User: The residue that stands out at this site is a tryptophan on the target, a broad aromatic side chain that several binder residues touch at once. The target is a DNA base-flipping protein, and the binder is a nanobody, numbered here straight along its chain. These are the sequences.

Target: MQEFILHETNKSQFWLVLKQILSTGKRWRIKISEYREKRSLPQNSLMWKWNTEIADQLSATGVDRFTDEEVHEWLKDMYCPATPVTVFGMTRYVKSTRQLDIGEMHKYLTDIDQWAHQKGLRLTIPDNCEYLDLKRRQEE

Starting binder: QVQLQESGGGLVQPGGSLRLSCAASGSISRFFAMGWYRQPPGKQREWVATIFRSGLIFYADSVKGRFAISRDNAKNTVYLQMNDLKPEDTAVYYCNAKRRGISSWGQGTQVTVSS

Co-folded model of the target and the binder:
């Protein structure tokens, strides 16, 4: 065992690891430090990478040119949930990716990924990005 | 400023058809995308279909194979042919047109699918 990343959801597994090493009859030294993940490509950065990739591929199908900002506005209308924002005591619903929490943004990116795949558009998924990290956690 | 006016909504039986029209006050050839959205009762507005200036078309999975979007640049009109209508298609249908930095919406037309 090289490393165990302890979290609220895996306490029982950590206890099993402790039981196993204690059963050897050996004395163990345990060092504990705060886990800090390497910075991965943030969801917002991946979103803009995909907006650019989609815009380029749509532009290649004809004489029209599309920008990543145009794609962004179009995809928001398609998949971005409206979130409440309070302005002067009134609730308004806006479609803004800046208002999404991590889970909502992950769903938004997942919807785009699925749509692009169905339409034969290619999206790059970097090996070290938050989108992949979140997908792996969902398998647990 | 382009103004969009939807028409063609109404009450229809399940399995029936309707054709929605979206008339624009100016040339639609300048918009990079035009489309249809719908707001079912008590729900948020959801995407239905998009037609790009290039002619490329996309549909939401829930309407694929039943709905057809088209446009007539000479009439500055976008259409949504809705076939095999189901009760879940009941909604206010909105036309949308997008050009650089600007998104225009119509006022909507009611479609009700009911026995």
């Amino acid at each position: 065992m090289q490393e165990f990343i302890l979290h609220e959801t895996n306490k029982s597994q950590f206890w099993l690891v402790l039981k196993q090493i204690l059963s050897t009859g050996k004395r163990w030294r345990i060092k504990i430090s705060e886990y800090r993940e390497k910075r991965s490509l943030p969801q917002n950065s991946l979103m803009w990478k995909w907006n650019t990739e989609i815009a380029d591929q749509l532009s290649a199908t004809g004489v029209d040119r599309f920008t990543d900002e145009e794609v962004h506005e179009w995809l928001k209308d398609m998949y971005c949930p409206a979130t409440p924002v309070t302005v002067f005591g009134m609730t308004r619903y806006v479609k803004s990716t800046r208002q999404l929490d991590i889970g909502e943004m992950h769903k938004y990116l997942t919807d785009i990924d699925q749509w692009a795949h169905q339409k034969g558009l290619r999206l790059t998924i970097p090996d070290n990005c938050e989108y992949l990290d979140l997908k792996r956690r969902q398998e647990e | 400023q382009v103004q969009l006016q939807e028409s063609g909504g109404g009450l229809v039986q399940p399995g029936g058809s309707l054709r929605l029209s979206c008339a624009a006050s100016g040339s639609i050839s300048r918009f990079f995308a035009m489309g249809w959205y719908r707001q079912p009762p008590g729900k948020q507005r959801e995407w239905v279909a998009t037609i790009f200036r290039s002619g490329l078309i996309f549909y939401a999975d829930s309407v694929k194979g039943r709905f057809a979007i088209s446009r007539d640049n000479a009439k500055n009109t976008v259409y949504l042919q809705m076939n095999d209508l189901k009760p879940e298609d009941t909604a206010v249908y909105y036309c949308n047109a997008k050009r650089r930095g600007i998104s225009s919406w119509g006022q909507g037309t009611q479609v009700t699918v009911s026995s």

What surrounds that tryptophan, and how far can the answers be trusted?

Reply: It is W74 of the target. Around it lie oily residues (L58, F66, M78, W115), acids (D64, E70, E73, D77) and a lysine, K119. In the starting model, the binder's T50, F52, F58 and K98 all touch W74, while its R53 pairs with the target's D64. All of this, structures and outcomes alike, is computed and not measured, so whether any design really binds is unknown. The starting design is the first incumbent.

User: The first step is T to V at position 50, in CDR2. Does this variant lose predicted affinity for the target?

Reply: Yes, affinity is predicted to be lost, plainly though not drastically. In the incumbent, the binder's T50 hydrogen-bonds to the target's W74 and packs against it. V50 has no dependable modelled placement, so its new contacts can't be read. Valine is close to threonine in size but has no hydroxyl, so losing the hydrogen bond is a likely reason. The incumbent stays.

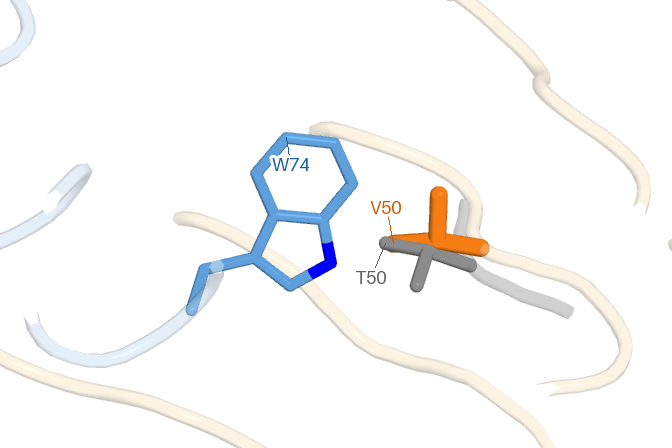
T50V on the binder beside the target's W74, with the old side chain in gray, the new one in orange and the target residue in blue. In every panel, a dashed line is a polar contact in that particular model; the discussion ignores those that don't recur across predictions.

User: The next step joins three substitutions: F to H at position 32 in CDR1, F to V at position 52 in CDR2, and K to V at position 98 in CDR3. Should this variant be expected to bind worse than the incumbent?

Reply: Yes, far worse, by prediction. In the incumbent, the binder's F32 packs on the target's F66 and E70, F52 covers L58, F66 and W74, and K98 lies on E73 and W74 with a salt bridge to D77. None of the three replacements is placed reliably. Two aromatic rings and a charge go together, so the loss can't be assigned to any one of them. The incumbent is unchanged.

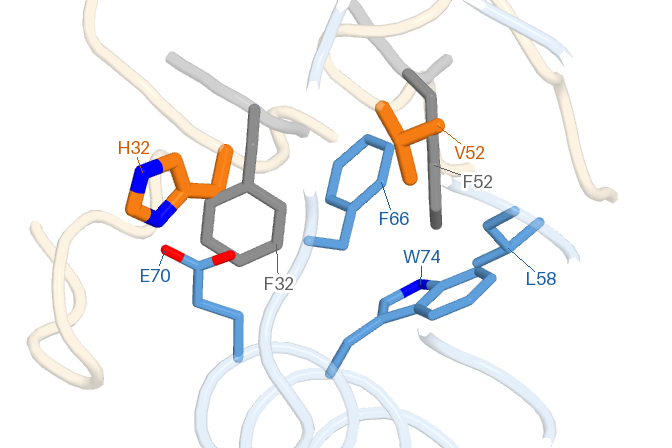
F32H and F52V on the binder, near the target's L58, F66, E70 and W74.

User: Now R to K at position 53, S to M at position 54 and K to F at position 98. Predict the consequence for target engagement.

Reply: Probably much weaker engagement. The binder's R53 forms a salt bridge with the target's D64, and the backbone of S54 hydrogen-bonds to that same aspartate. K98 bridges to D77. The model gives no trustworthy position for K53, M54 or F98. Lysine keeps the positive charge at 53, while phenylalanine removes it at 98, but the step doesn't separate their effects. The incumbent stays in place.

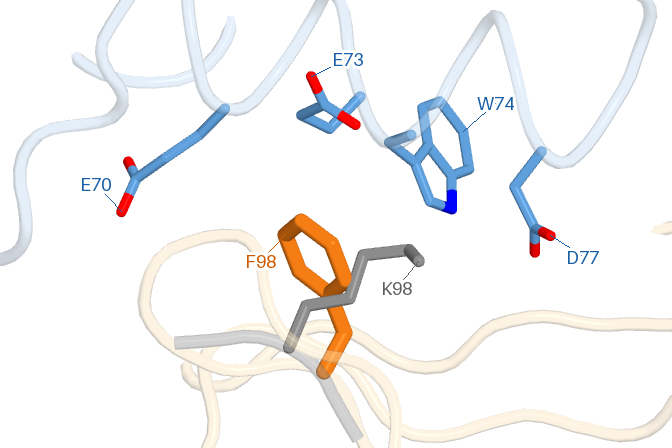
K98F on the binder, with the target's E70, E73, W74 and D77.

User: Up, down, or flat: predicted binding after S to R at position 54, F to Y at position 58 and K to E at position 98?

Reply: Down, and by a large margin. The binder's F58 packs on the target's L58, W74, W115 and K119, so this step alters a broad oily contact as well as the D64 and D77 contacts of S54 and K98. The new side chains can't be placed with confidence. E98 would bring a negative charge towards the acids E73 and D77, a plausible contributor, though the other two substitutions may matter too. The incumbent holds.

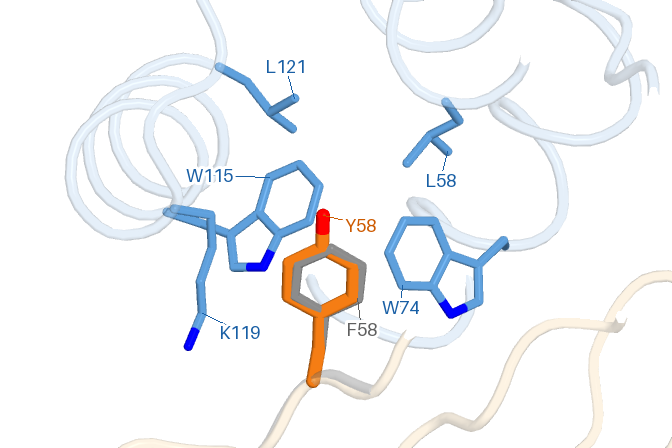
F58Y laid onto the earlier design's pose, near the target's L58, W74, W115, K119 and L121.

User: Next is a single substitution, F to Y at position 52. Does it make the binder stick better to the target?

Reply: No, it is predicted to make binding far worse. F52 sits in CDR2 against the target's L58, F66 and W74, an entirely oily and aromatic set. Tyrosine keeps the ring but adds a polar hydroxyl, which may be poorly accommodated there. The placement of Y52 is too uncertain to show what it would touch. The incumbent carries on.

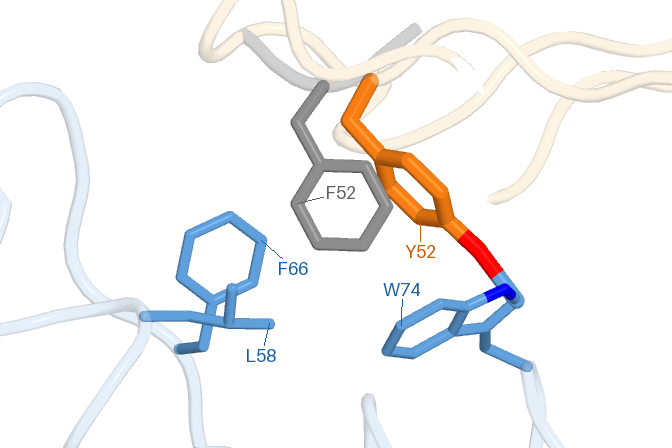
F52Y on the binder, facing the target's L58, F66 and W74.

User: What about R to H at position 53? Does this variant lose predicted affinity?

Reply: Yes, a plain predicted loss. The incumbent's R53 packs on the target's D64 and forms a salt bridge with it. Histidine is shorter and usually mostly uncharged at neutral pH, so a weaker pairing with that acid is the likely reason. No reliable contacts can be given for H53. The incumbent keeps R53.

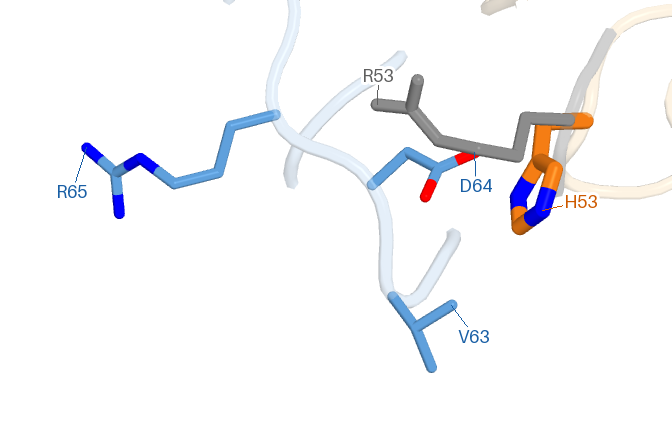
R53H on the binder, with the target's V63, D64 and R65.

User: Back to position 50, this time T to Y. Should this design bind worse than the incumbent?

Reply: Yes, worse, according to the prediction, again by a plain margin. T50 is a small residue that both hydrogen-bonds to and packs on the target's W74. Tyrosine also carries a hydroxyl, but it is much larger, and its bulk may not fit. With the valine result, this suggests that position 50 needs a side chain both small and polar. Y50 itself isn't confidently placed. The incumbent remains.

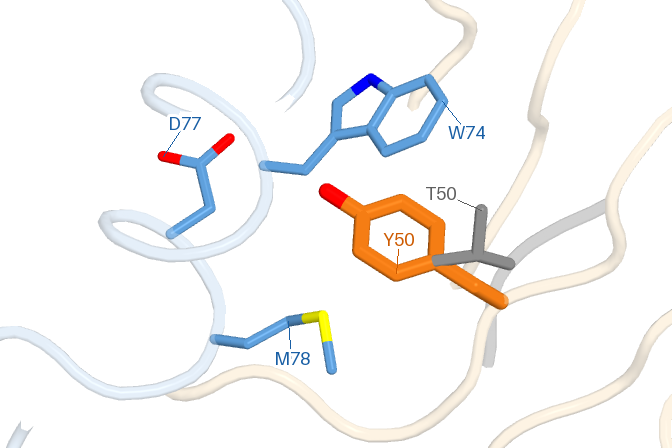
T50Y on the binder, near the target's W74, D77 and M78.

User: Predict the consequence of F to R at position 58 for target engagement.

Reply: Probably much weaker engagement. The binder's F58 rests on the target's L58, W74, W115 and K119. Arginine replaces an oily ring with a positive charge, unwelcome among those oily residues and close to the positive K119, which is the likely cause. Its actual position isn't resolved with confidence. The incumbent is still the starting design.

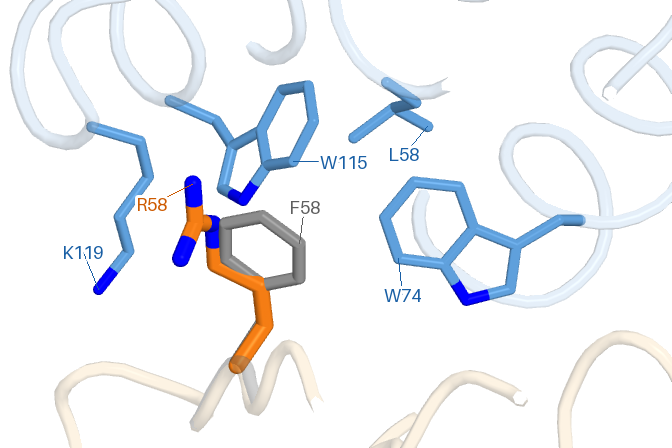
F58R laid onto the earlier design's pose, with the target's L58, W74, W115 and K119.

User: Up, down, or flat: predicted binding after K to E at position 98, on its own?

Reply: Down, by a large margin. K98 packs on the target's E73, W74 and D77 and pairs with D77 through opposite charges. Glutamate reverses the charge, so repulsion from E73 and D77 is the natural inference. This single substitution shows that E98 is predicted to be harmful without any partner. Its contacts remain unclear, and the incumbent stays.

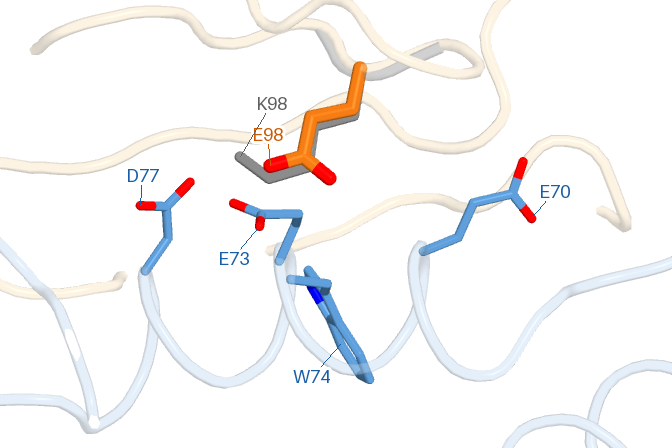
K98E laid onto the earlier design's pose, near the target's E70, E73, W74 and D77.

User: The following step combines F to H at position 32, F to Q at position 58 and R to A at position 100. Does it make the binder stick better?

Reply: No, binding is predicted to become far worse. F32 packs on the target's F66 and E70, and F58 covers L58, W74, W115 and K119. R100, in CDR3, makes only slight contact with E70. Two oily rings become polar side chains, which probably costs more than trimming R100, but the three effects aren't isolated. None of the new residues has a dependable placement. The incumbent is kept.

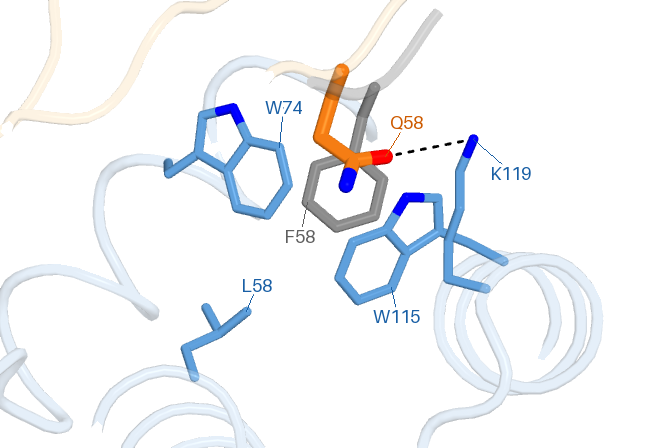
F58Q on the binder, with the target's L58, W74, W115 and K119.

User: Now S to G at position 54, I to L at position 57 and F to M at position 58, all in CDR2. Does this variant lose predicted affinity?

Reply: No, it gains predicted affinity, and plainly. G54 gives up the backbone hydrogen bond to the target's D64 and only brushes V63 and D64. Position 57 has no steady target contact before or after. M58 still packs on L58, W74 and W115, though no longer on K119. Elsewhere, the binder's W47 now packs on W74 and the backbone of Y59 hydrogen-bonds to K119, while F32 loses F66 and F52 loses L58. Methionine is oily enough to suit the aromatic surroundings, but the gain belongs to the trio. All three substitutions carry forward in the new incumbent.

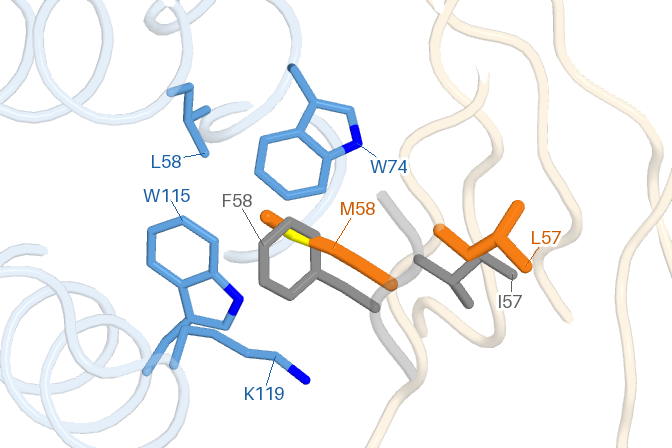
F58M and I57L on the binder, near the target's L58, W74, W115 and K119.

User: On that incumbent, consider F to V at position 52, R to Y at position 53 and S to T at position 103. Should it bind worse?

Reply: Yes, far worse, as predicted. R53 now forms salt bridges with the target's D64 and E70, and its side chain hydrogen-bonds to the backbone of R65. F52 packs on F66 and W74, and S103, in CDR3, hydrogen-bonds to D77. Tyrosine can't supply arginine's positive charge, a likely part of the loss, but the other substitutions are not ruled out. The new side chains lack reliable positions. The incumbent stands.

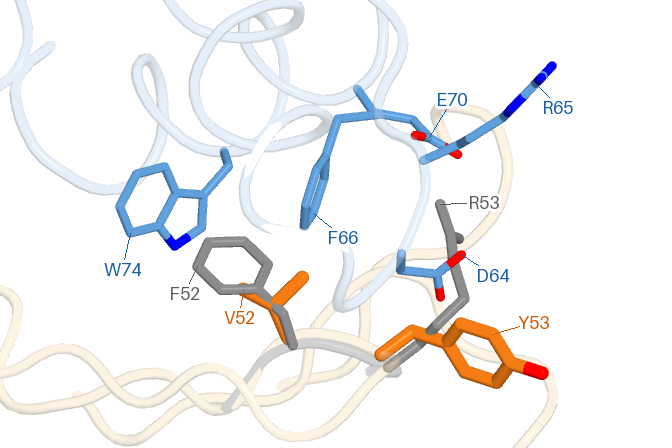
R53Y and F52V laid onto the earlier design's pose, with the target's D64, R65, F66, E70 and W74.

User: Predict the consequence of T to V at position 50, G to Y at position 54 and S to T at position 103.

Reply: Probably much weaker engagement. The binder's T50 still hydrogen-bonds to and packs on the target's W74, and S103 still hydrogen-bonds to D77. G54 makes only light contact with V63 and D64. V50 was already predicted to hurt in the starting design, so it may contribute here, but Y54 and T103 are not separated from it. No dependable new contacts emerge, and the incumbent is retained.

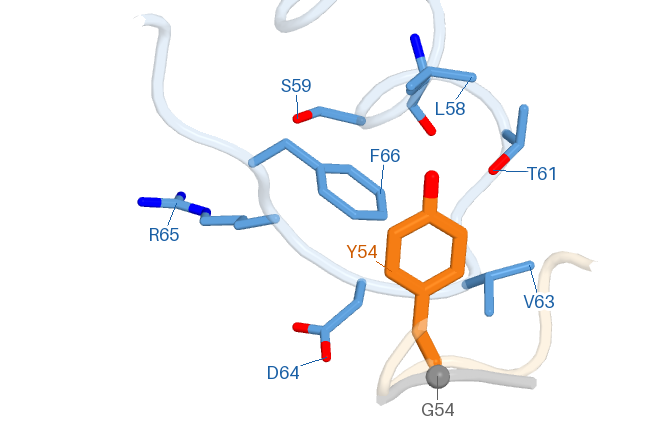
G54Y laid onto the earlier design's pose, near the target's L58, S59, T61, V63, D64, R65 and F66.

User: Up, down, or flat: predicted binding after F to E at position 52, G to F at position 54 and Y to Q at position 59?

Reply: Down, by a large margin. The binder's F52 packs on the target's F66 and W74, where a charged glutamate is a poor chemical match and a likely contributor. G54 is replaced by a large ring. Y59 reaches K119 through its backbone, so changing its side chain doesn't directly remove that hydrogen bond. The placements are unreliable and the shares unknown. The incumbent is unchanged.

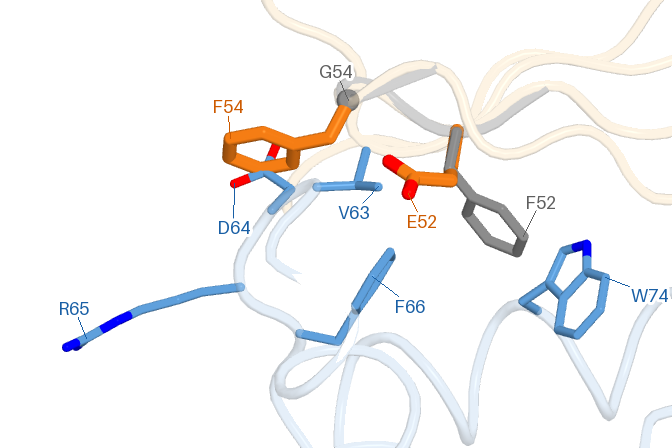
F52E and G54F laid onto the earlier design's pose, with the target's V63, D64, R65, F66 and W74.

User: Next, K to L at position 98. Does it make the binder stick better to the target?

Reply: Yes, it is predicted to improve binding, plainly. L98 gives up the salt bridge with the target's D77 but still packs on E73 and W74. The binder's F32 now reaches F66 and W74, Y37 packs on M78, and K64 no longer sits near the like-charged K119. An oily side chain against W74 may be worth more here than the lost charge pair. L98 joins the three earlier substitutions in the new incumbent.

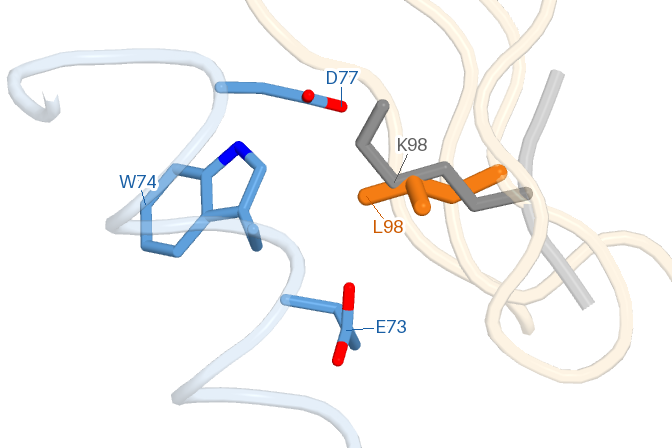
K98L on the binder, beside the target's E73, W74 and D77.

User: And L to I at the same position, 98? Does this variant lose predicted affinity?

Reply: No, it gains affinity again in the prediction, by a plain margin. Both L98 and I98 pack on the target's E73 and W74, so the listed contacts don't explain the improvement. The two side chains are equally oily in broad terms and differ mainly in where they branch. I98 replaces L98 in the incumbent.

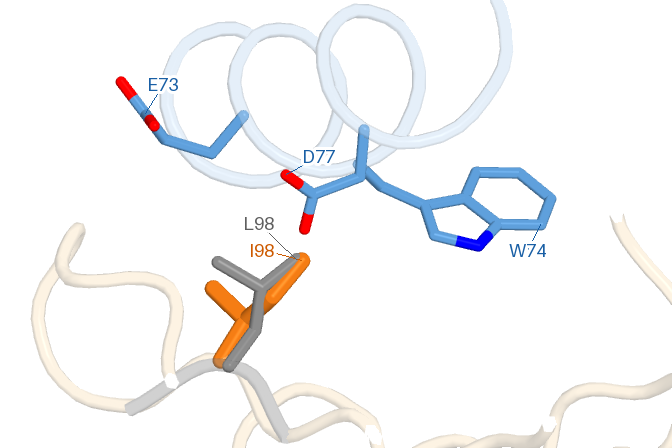
L98I on the binder, with the target's E73, W74 and D77.

User: Which design is the overall best, then?

Reply: The last incumbent, carrying S54G, I57L, F58M and K98I. It is predicted to bind far better than the starting design, with a confidently modelled interface.

Final binder: QVQLQESGGGLVQPGGSLRLSCAASGSISRFFAMGWYRQPPGKQREWVATIFRGGLLMYADSVKGRFAISRDNAKNTVYLQMNDLKPEDTAVYYCNAIRRGISSWGQGTQVTVSS

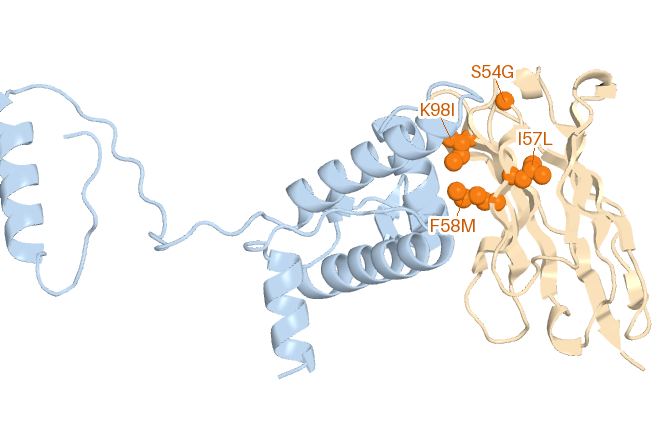
The whole final complex, with the target in pale blue, the binder in pale orange and the side chains that differ from the start as orange spheres.

User: What does this target want from a binder?

Reply: The predictions favor an oily surface around the target's W74, with polar contacts at its edges. At binder position 52, keep phenylalanine: tyrosine alone is predicted to hurt badly, and valine and glutamate appear only in losing groups. At 98, choose isoleucine, then leucine, and avoid glutamate near E73 and D77. Valine and phenylalanine there remain unresolved, having been tried only in groups. At 58, methionine works within a winning trio, while arginine is a poor choice beside K119.

Position 50 favors threonine, small and polar, over valine or tyrosine. Position 53 favors arginine, which answers the acids D64 and E70; histidine is weaker, and lysine and tyrosine failed only in company. At 54, glycine is compatible with the best design, whereas larger residues appear only in losing groups, so caution about bulk is reasonable but unproven. In the final model, the binder's N96 and S103 also hydrogen-bond to D77, and D61 pairs with K119. Those contacts are worth keeping, though no step tests any of them alone.